# Swaps in an antibody Fv against the IS3510f transposase

The target was the bacterial transposase for IS3510f.

Target sequence: MSPEHSIDIFLGLDVGKSEHHACALDRDGNKVFDKPLPQLESELAGVFHQLQELGTVLVIVDQPNTIGALPIAVARDCGCEVGYLPGLAMRKAADLYPGRAKTDKRDAFIIADTEASRV

Starting Fv, numbered sequentially along each chain: VH: QVQLVQSGAEVRKPGASVTVSCKTSGYTFTSYKIVWVRQAPGQGLEWMGVIYPPNGNPYFAQKFKGRVTLTRDTSTSTVFMELSSLRSDDTAIYYCARTPPLIRLIPDDDYGDFWGQGTLVTVSS VL: DIVMTQSPLSLPVTPGEAASISCRSSQSLLFLEGDSFLDWYLQKPGQSPQLLIYLNSNRYTGVPHRFSGSGSGTEFTLKISRVEAEDVGVYYCMQNFHGRTFGQGTKVEIK

The predicted pose of the binder on its target:
């Protein structure tokens, strides 16, 4: 039995080579973070620590590959949960959001909002 | 107009507990974290913890884990700090303060930092 | 825990002089390009603390332009270009990278 439906904060990462686009939502859909994150361990940890003041954090990446390895490793070291949103699911979720062009910022929001809305 | 109004001064004996309330007004209570900071007489500022009002989750400074409880009542827009197992070196002014949930993400005139007036807690035998 | 060290701890000044307060952290507070998890507060005599500078160099609303913050990573400076009588009080740096830690404070007073 899972003791926690207790994810409080959903952080979506659209992973990139030098930086990631990140958006974090609470369970009520309030946006609590929406900025690029560099591919640097200390800066990632600082943001994860800030989010953990709000509750249990799930870090969600769109691609489970070597590009995402650093933020995943830092998230686990900080005690965050880690999840994946497969590319097909991401494309279907993106079709529900208005927008003329795909951007890394829009994609990070979609990742976080999709997981925060799941019940 | 944003206000944080704290409960009045308290006197306690060692070993007792104390609760300080912080009633907020003039803003959306669930949009901002509330931190607690204390200051012993003639000393500097010391952070105790923070609470996120939408879910009531607290996060404590390591020194105070196990002795501090933070709670909130969304219907009255009030946060409460309880410090247990009081010692004489817990004599201090206790402040509540409002901060944004995280670093400012979107410019907003109501992004401000606001402090309560402070509550003196005196612990003496 | 991240340790914050301020110097000097006492700073007597003549009105109109510049003042400079240093703050050093035991680890990097770097957040994003140009920002650090470092705030500056002033506590005037008999008052609650008030925010002066957030994220190292951003002046909080209503704070006079004579106050400026600079530095990066582990070393930070608050400058007051022309100290006025109303600037007396205790200045604190604070990190919020992981938890929150205040420096010891710097008491600024008119000599």
């Amino acid at each position: 039995m899972s003791p926690e439906h207790s994810i409080d904060i959903f952080l979506g990462l659209d992973v990139g080579k030098s930086e990631h686009h990140a958006c974090a939502l609470d369970r009520d859909g309030n946006k609590v973070f929406d900025k690029p994150l560099p591919q640097l361990e200390s800066e990632l940890a600082g943001v994860f620590h800030q989010l953990q003041e709000l509750g249990t954090v799930l870090v969600i990446v769109d691609q489970p590959n070597t590009i995402g390895a650093l933020p995943i490793a830092v998230a686990r070291d900080c005690g965050c949960e880690v999840g994946y949103l497969p590319g097909l699911a991401m494309r279907k979720a993106a079709d529900l959001y208005p927008g003329r062009a795909k951007t890394d910022k829009r994609d990070a929001f979609i990742i976080a909002d999709t997981e925060a809305s799941r019940v | 107009q944003v206000q944080l109004v704290q409960s009045g001064a308290e006197v306690r004996k060692p070993g007792a507990s104390v609760t300080v309330s912080c009633k907020t007004s003039g803003y959306t209570f669930t949009s901002y974290k509330i931190v607690w900071v204390r200051q012993a007489p003639g000393q500097g500022l010391e952070w105790m913890g923070v609470i996120y009002p939408p879910n009531g989750n607290p996060y404590f400074a390591q020194k105070f884990k196990g002795r501090v409880t933070l709670t909130r009542d969304t219907s009255t827009s009030t946060v409460f700090m309880e410090l247990s197992s009081l010692r004489s070196d817990d004599t201090a002014i206790y402040y509540c303060a409002r901060t944004p949930p995280l670093i400012r993400l979107i410019p907003d005139d109501d992004y401000g930092d606001f402090w309560g007036q402070g509550t003196l807690v005196t612990v003496s035998s | 825990d991240i340790v914050m060290t301020q110097s000097p701890l006492s700073l007597p000044v003549t009105p109109g002089e510049a003042a400079s307060i240093s703050c050093r952290s035991s680890q990097s507070l770097l957040f994003l390009e140009g920002d650090s998890f470092l705030d500056w507060y002033l506590q005037k005599p008999g008052q609650s603390p008030q925010l002066l500078i957030y994220l190292n160099s951003n002046r909080y609303t209503g704070v006079p332009h004579r106050f400026s913050g600079s530095g990066s990573g582990t070393e930070f400076t608050l400058k007051i270009s022309r100290v006025e009588a109303e600037d007396v009080g205790v200045y604190y740096c604070m990190q919020n990278f992981h938890g929150r830690t205040f420096g010891q404070g710097t008491k600024v007073e008119i000599k």

All structures and outcomes here came from computation, and none was measured at the bench.

## 1. Light F31N

The light F31N mutant underperformed the starting design in silico. In CDR-L1, light Phe31 had rested against target Val47, whereas the asparagine left that contact and made a backbone hydrogen bond with target Glu43. The polar contact apparently did not repay the loss of a ring covering a hydrophobic side chain. The starting design remained the template.

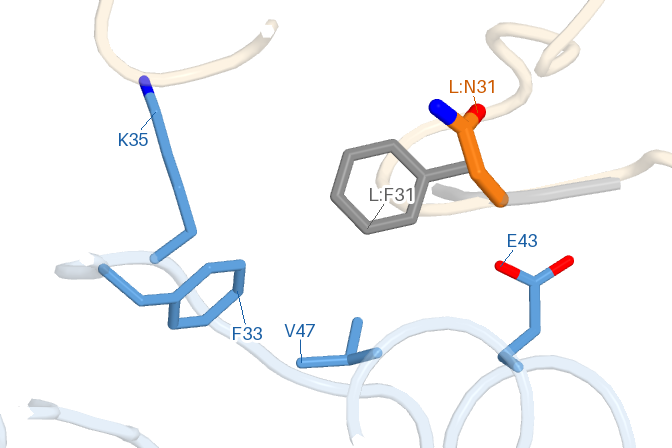
Light F31N near target Phe33, Lys35, Glu43 and Val47, with the old side chain in gray, the new one in orange and target residues in blue. These views use one predicted model apiece and draw its polar contacts as dashes; the text goes by what most predictions agree on, which may be fewer bonds.

## 2. Light H98N

With light H98N, computed binding stayed about level. Histidine and asparagine both lay against target His49 from this CDR-L3 position, so the contact did not seem to require a ring. Nearby, heavy Ile103 took over from heavy Leu102 in touching target Gln50. The swap was not kept.

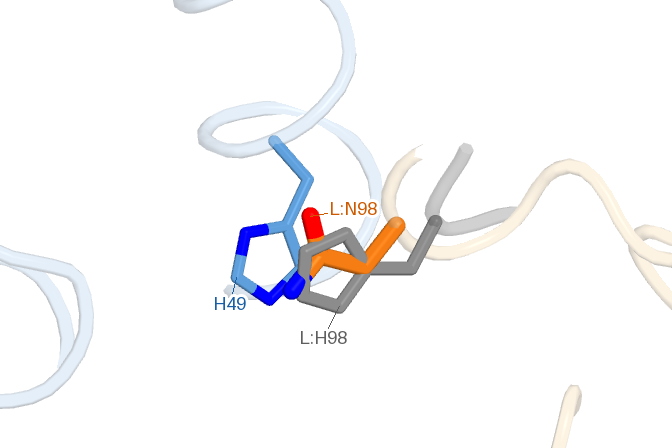
Light H98N beside target His49.

## 3. Heavy Y59D

Heavy Y59D was strongly disfavored by the calculation. Heavy Tyr59, in CDR-H2, had leaned on target Glu53, and with aspartate there the Fv could not be placed reliably on the target. The swap probably did harm both by removing a broad packing surface and by bringing a negative charge close to the glutamate. The template was unchanged.

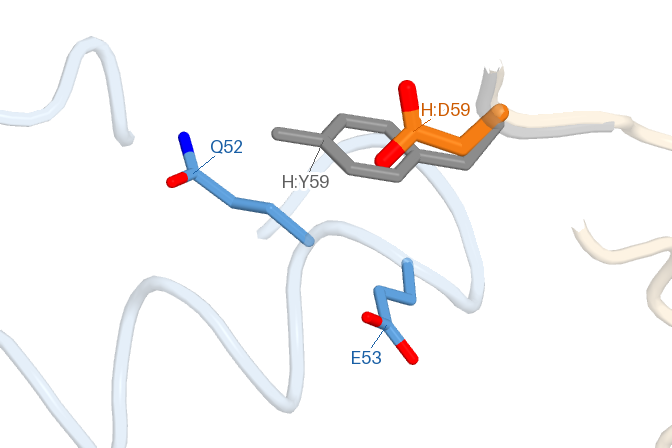
Heavy Y59D laid onto the template's pose, with target Gln52 and Glu53.

## 4. Heavy L105F + light F97L

The mutant heavy L105F + light F97L was expected to be a weaker binder than the template. In CDR-H3, heavy Phe105 met target Phe33 as the leucine had. In CDR-L3, light Phe97 had covered target Gly46 and His49, while leucine there made a backbone hydrogen bond with target Gln50 instead.

The neighbors shifted too: light Leu32 lost target Leu37 and Pro38, and light Phe31 picked up target Glu43 and Gly46. A flat ring may suit the helix surface left open by a glycine, but neither swap was tested alone, so the blame could not be assigned. Both were dropped.

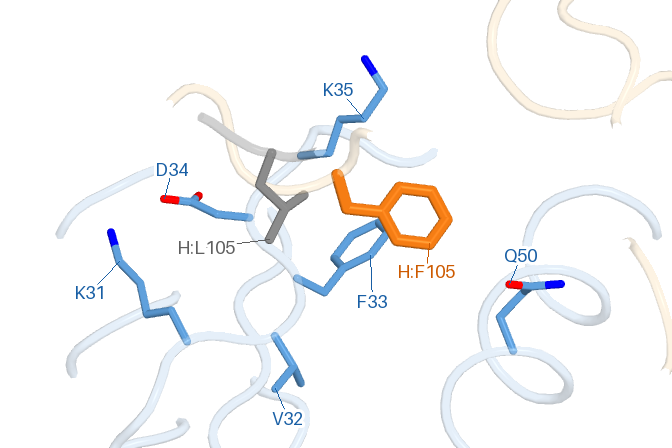
Heavy L105F with target Lys31 through Lys35 and Gln50.

## 5. Heavy L105Q + light R100N

Computed binding went down sharply with heavy L105Q + light R100N. In the template, heavy Leu105 touched target Phe33, and light Arg100 in CDR-L3 formed a salt bridge with target Glu53. The mutant gave no trustworthy model of the complex. Neutral amides had replaced both a hydrophobic contact and a charge pair, and either loss could have mattered. Neither swap was carried forward.

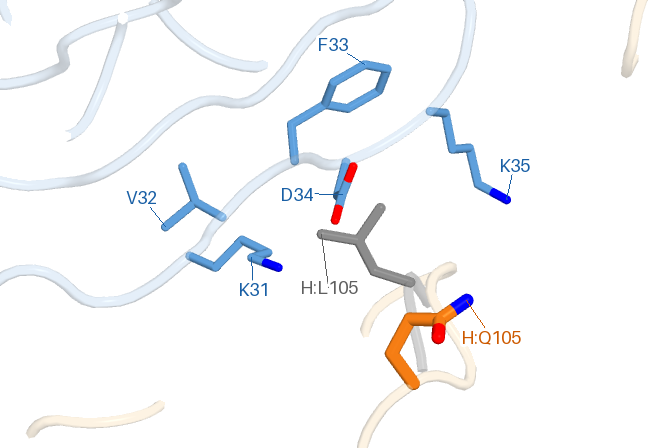
Heavy L105Q superposed on the template's pose, beside target Lys31 through Lys35.

## 6. Heavy R104K

Heavy R104K outperformed the template in silico. This CDR-H3 residue only grazed target Lys35, whether as arginine or as lysine, and the one other change was that light Phe37 lost contact with target Gly46. The swap kept the positive charge on a smaller end group, but the contacts did not explain the gain. The mutant became the template.

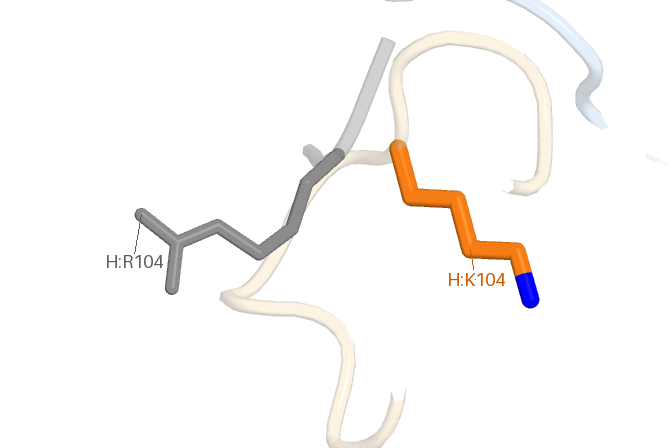
Heavy R104K, with the old binder laid onto the new pose and no target residue near enough to draw.

## 7. Heavy I103L + light R100G

The calculation heavily disfavored heavy I103L + light R100G against the new template. Heavy Ile103 had made no consistent contact, and leucine there reached target Gln50. Glycine at light 100 gave up the salt bridge to target Glu53 and offered nothing lasting in its place. Elsewhere, heavy Asn57 traded its hydrogen bond to target Asp8 for one to the backbone of target Glu53.

The missing charge pair was the likelier cause, although the paired swaps could not establish that. Both were discarded.

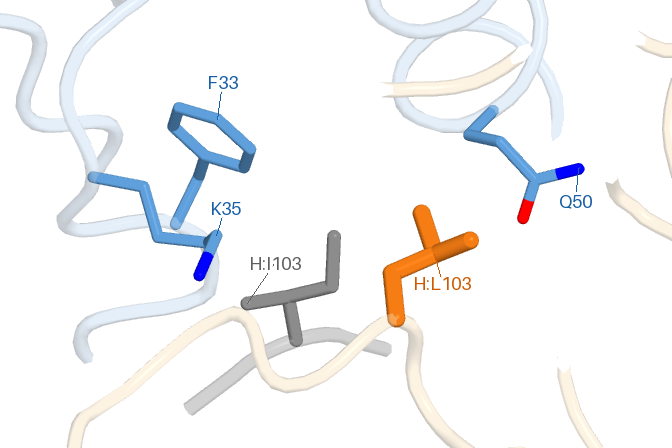
Heavy I103L with target Phe33, Lys35 and Gln50.

## 8. Light R100I

On its own, light R100I was expected to give a far weaker binder. Isoleucine could not replace the arginine's salt bridge with target Glu53, and no dependable binding arrangement emerged. Asparagine, glycine and isoleucine at this position had now all accompanied large losses, and this single swap suggested that removing the arginine was enough to cause one. The template kept light Arg100.

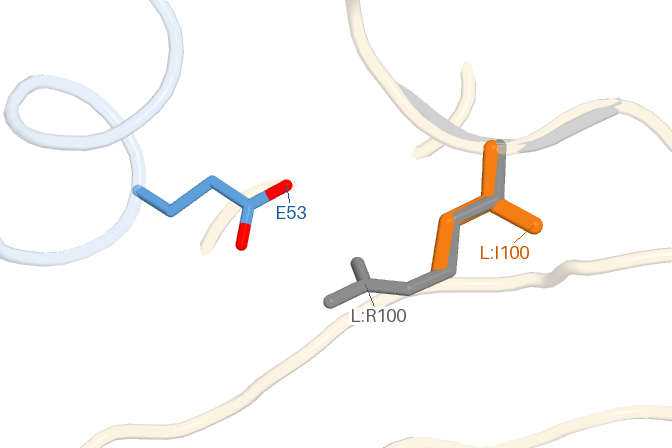
Light R100I placed on the template's pose, next to target Glu53.

## 9. Light H98E

Computed binding fell with light H98E. The glutamate still sat against target His49, but heavy Leu102 lost target Val32 and light Leu32 lost target Phe33, while light Phe37 regained target Gly46. Since neutral asparagine had been tolerated here, the negative charge was a plausible culprit, perhaps because the same target helix carries Glu53. The swap was set aside.

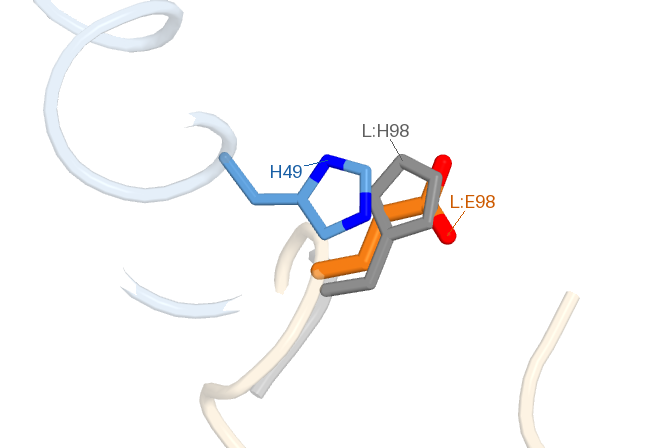
Light H98E beside target His49.

## 10. Heavy L102F

Heavy L102F performed about as well as the template in silico. The CDR-H3 leucine had touched target Val32 and Gln50; phenylalanine kept target Gln50 and met target Phe33 in place of the valine. The site seemed to have room for a larger hydrophobic side chain without rewarding it, and the leucine stayed.

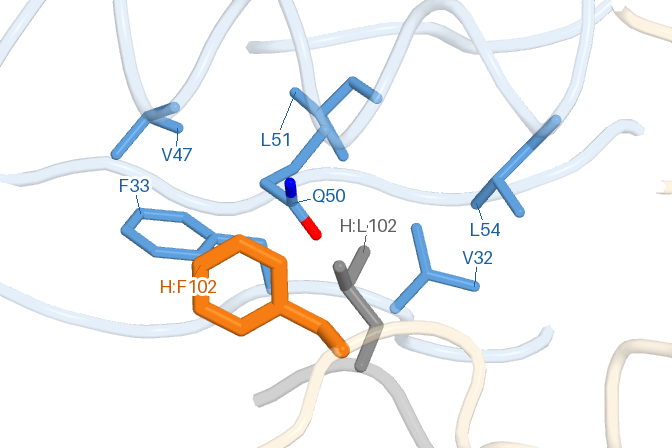
Heavy L102F among target Val32, Phe33, Val47, Gln50, Leu51 and Leu54.

## 11. Heavy K33E

The heavy K33E mutant underperformed in silico by a wide margin. Heavy Lys33, in CDR-H1, had formed a salt bridge with target Glu53 and lain along target Leu54. With the charge reversed, the position of the Fv became uncertain. Repulsion between the two glutamates was a reasonable inference, so the result did not show that lysine itself was required. The template stood.

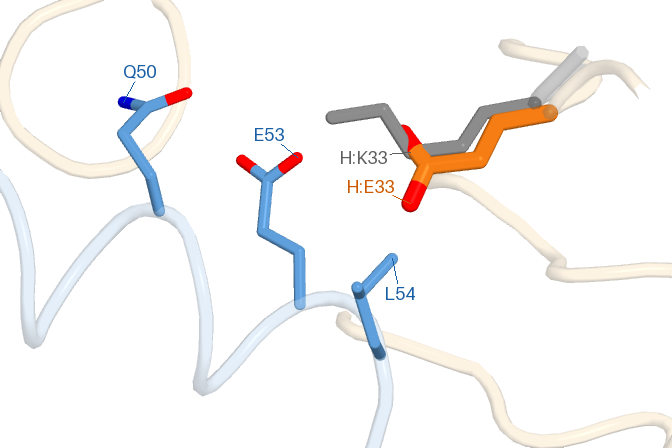
Heavy K33E overlaid on the template's pose, with target Gln50, Glu53 and Leu54.

## 12. Light L32W

Light L32W left computed binding essentially unchanged. From CDR-L1, light Leu32 had contacted target Phe33, Leu37, Pro38 and Val47. Tryptophan covered much the same patch, exchanging target Leu37 for Lys35. The extra bulk apparently fitted but brought no benefit, and it was not adopted.

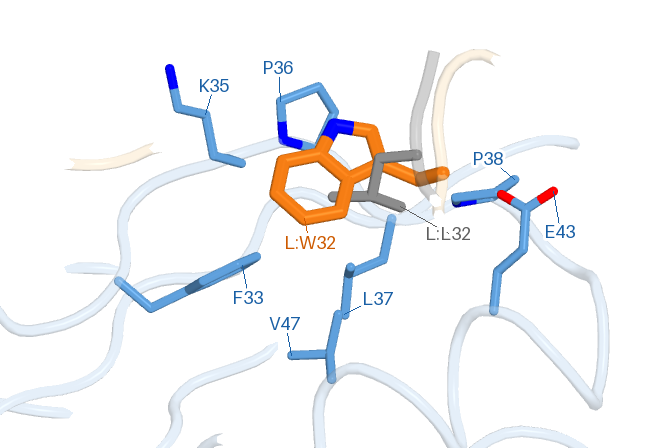
Light L32W against target Phe33, Lys35 through Pro38, Glu43 and Val47.

## 13. Heavy K33H + light H98T

Heavy K33H + light H98T sent computed binding steeply down. The template's contacts at stake were those of heavy Lys33 with target Glu53 and Leu54, and of light His98 with target His49. The mutant's placement was too doubtful for new contacts to be read.

Histidine is shorter than lysine and mostly neutral, so it may have lost the salt bridge with nothing to compensate. A contribution from the threonine could not be excluded, and neither swap was retained.

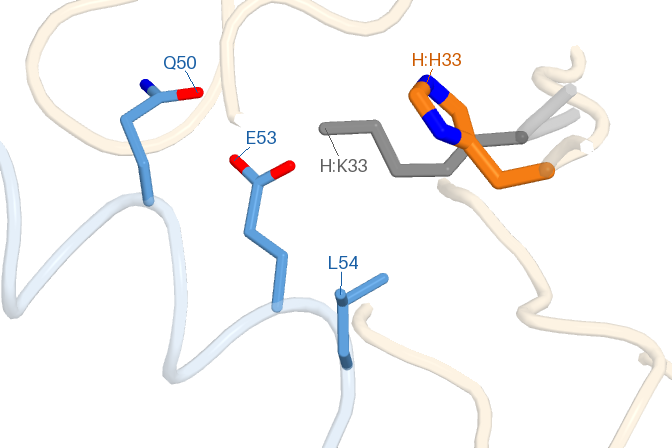
Heavy K33H with target Gln50, Glu53 and Leu54.

## 14. Light L32I

Light L32I was favored by the calculation. Where leucine had touched target Phe33, Leu37, Pro38 and Val47, isoleucine touched target Phe33 and Lys35. That narrower footprint did not obviously account for the improvement. Given that tryptophan had made no difference, shape may have mattered more than size, with isoleucine's branch near the backbone suiting the loop or the target strand. The swap joined heavy R104K in the template.

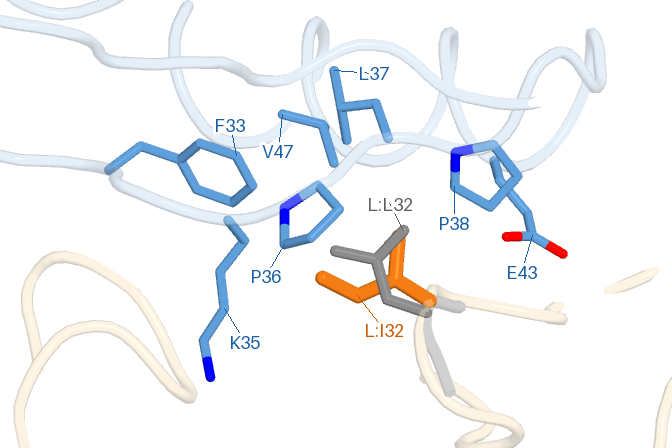
Light L32I against target Phe33, Lys35 through Pro38, Glu43 and Val47.

## 15. Heavy K33L + heavy P54K

The mutant heavy K33L + heavy P54K was expected to be a stronger binder than the template. Heavy Leu33 lost the salt bridge and only brushed target Glu53 and Leu54. In CDR-H2, heavy Pro54 had lacked a regular partner, whereas lysine there formed salt bridges with target Asp26 and Asp28. Heavy Asn57 also let go of target Asp8 and hydrogen-bonded to the backbone of target Gln52 and Glu53, and light Glu33 lost a salt bridge with target Lys35.

The new charge pairs plausibly outweighed those lost, with light Arg100 still holding target Glu53. Neither swap was isolated, however, so the credit belonged to the pair. Both entered the template.

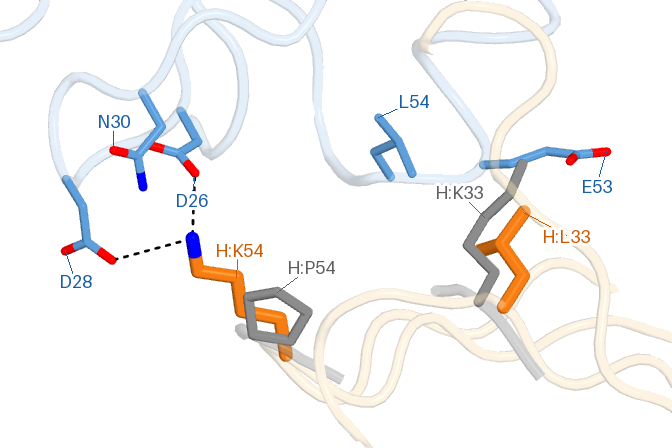
Heavy K33L + heavy P54K with target Asp26, Asp28, Asn30, Glu53 and Leu54.

## The resulting design and what the target wanted

The best design carried heavy K33L + heavy P54K + heavy R104K + light L32I. It far outperformed the starting Fv in silico, and its interface was predicted with confidence.

Final sequence: VH: QVQLVQSGAEVRKPGASVTVSCKTSGYTFTSYLIVWVRQAPGQGLEWMGVIYPKNGNPYFAQKFKGRVTLTRDTSTSTVFMELSSLRSDDTAIYYCARTPPLIKLIPDDDYGDFWGQGTLVTVSS VL: DIVMTQSPLSLPVTPGEAASISCRSSQSLLFIEGDSFLDWYLQKPGQSPQLLIYLNSNRYTGVPHRFSGSGSGTEFTLKISRVEAEDVGVYYCMQNFHGRTFGQGTKVEIK

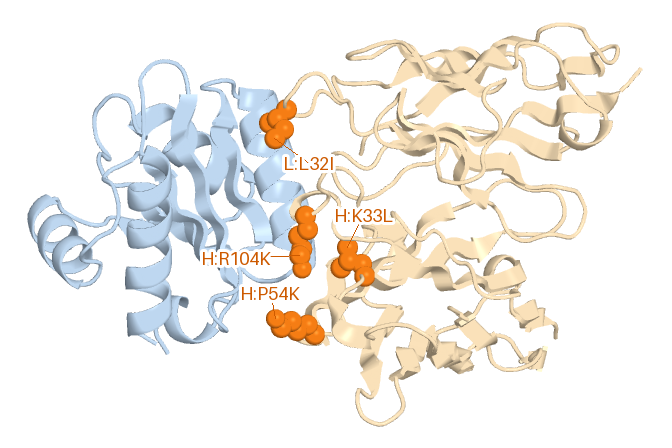
The whole final complex, with the target in pale blue, the binder in pale orange and side chains that differ from the start as orange spheres.

The predictions favored a binder that met the target's acidic residues with positive charge. The clearest case was arginine at light 100, paired with target Glu53, which also had the ring of heavy Tyr59 against it. Lysine at heavy 54, reaching target Asp26 and Asp28, was favored together with leucine at heavy 33, the only setting tried in which heavy Lys33 proved dispensable.

Around these charges, the favored model covered the target helix with the aromatic rings of heavy Tyr52, light Phe37 and light Phe97, while heavy Asn55 and Asn57 hydrogen-bonded to the backbone at its end. Near target Phe33, the calculation preferred isoleucine at light 32 and gave no reward for larger rings there or at heavy 102. It also preferred lysine to arginine at heavy 104, for no evident structural reason.

The predictions argued against acidic side chains at heavy 33, heavy 59 or light 98, against trading light Phe31 for a small polar residue, and consistently against giving up light Arg100.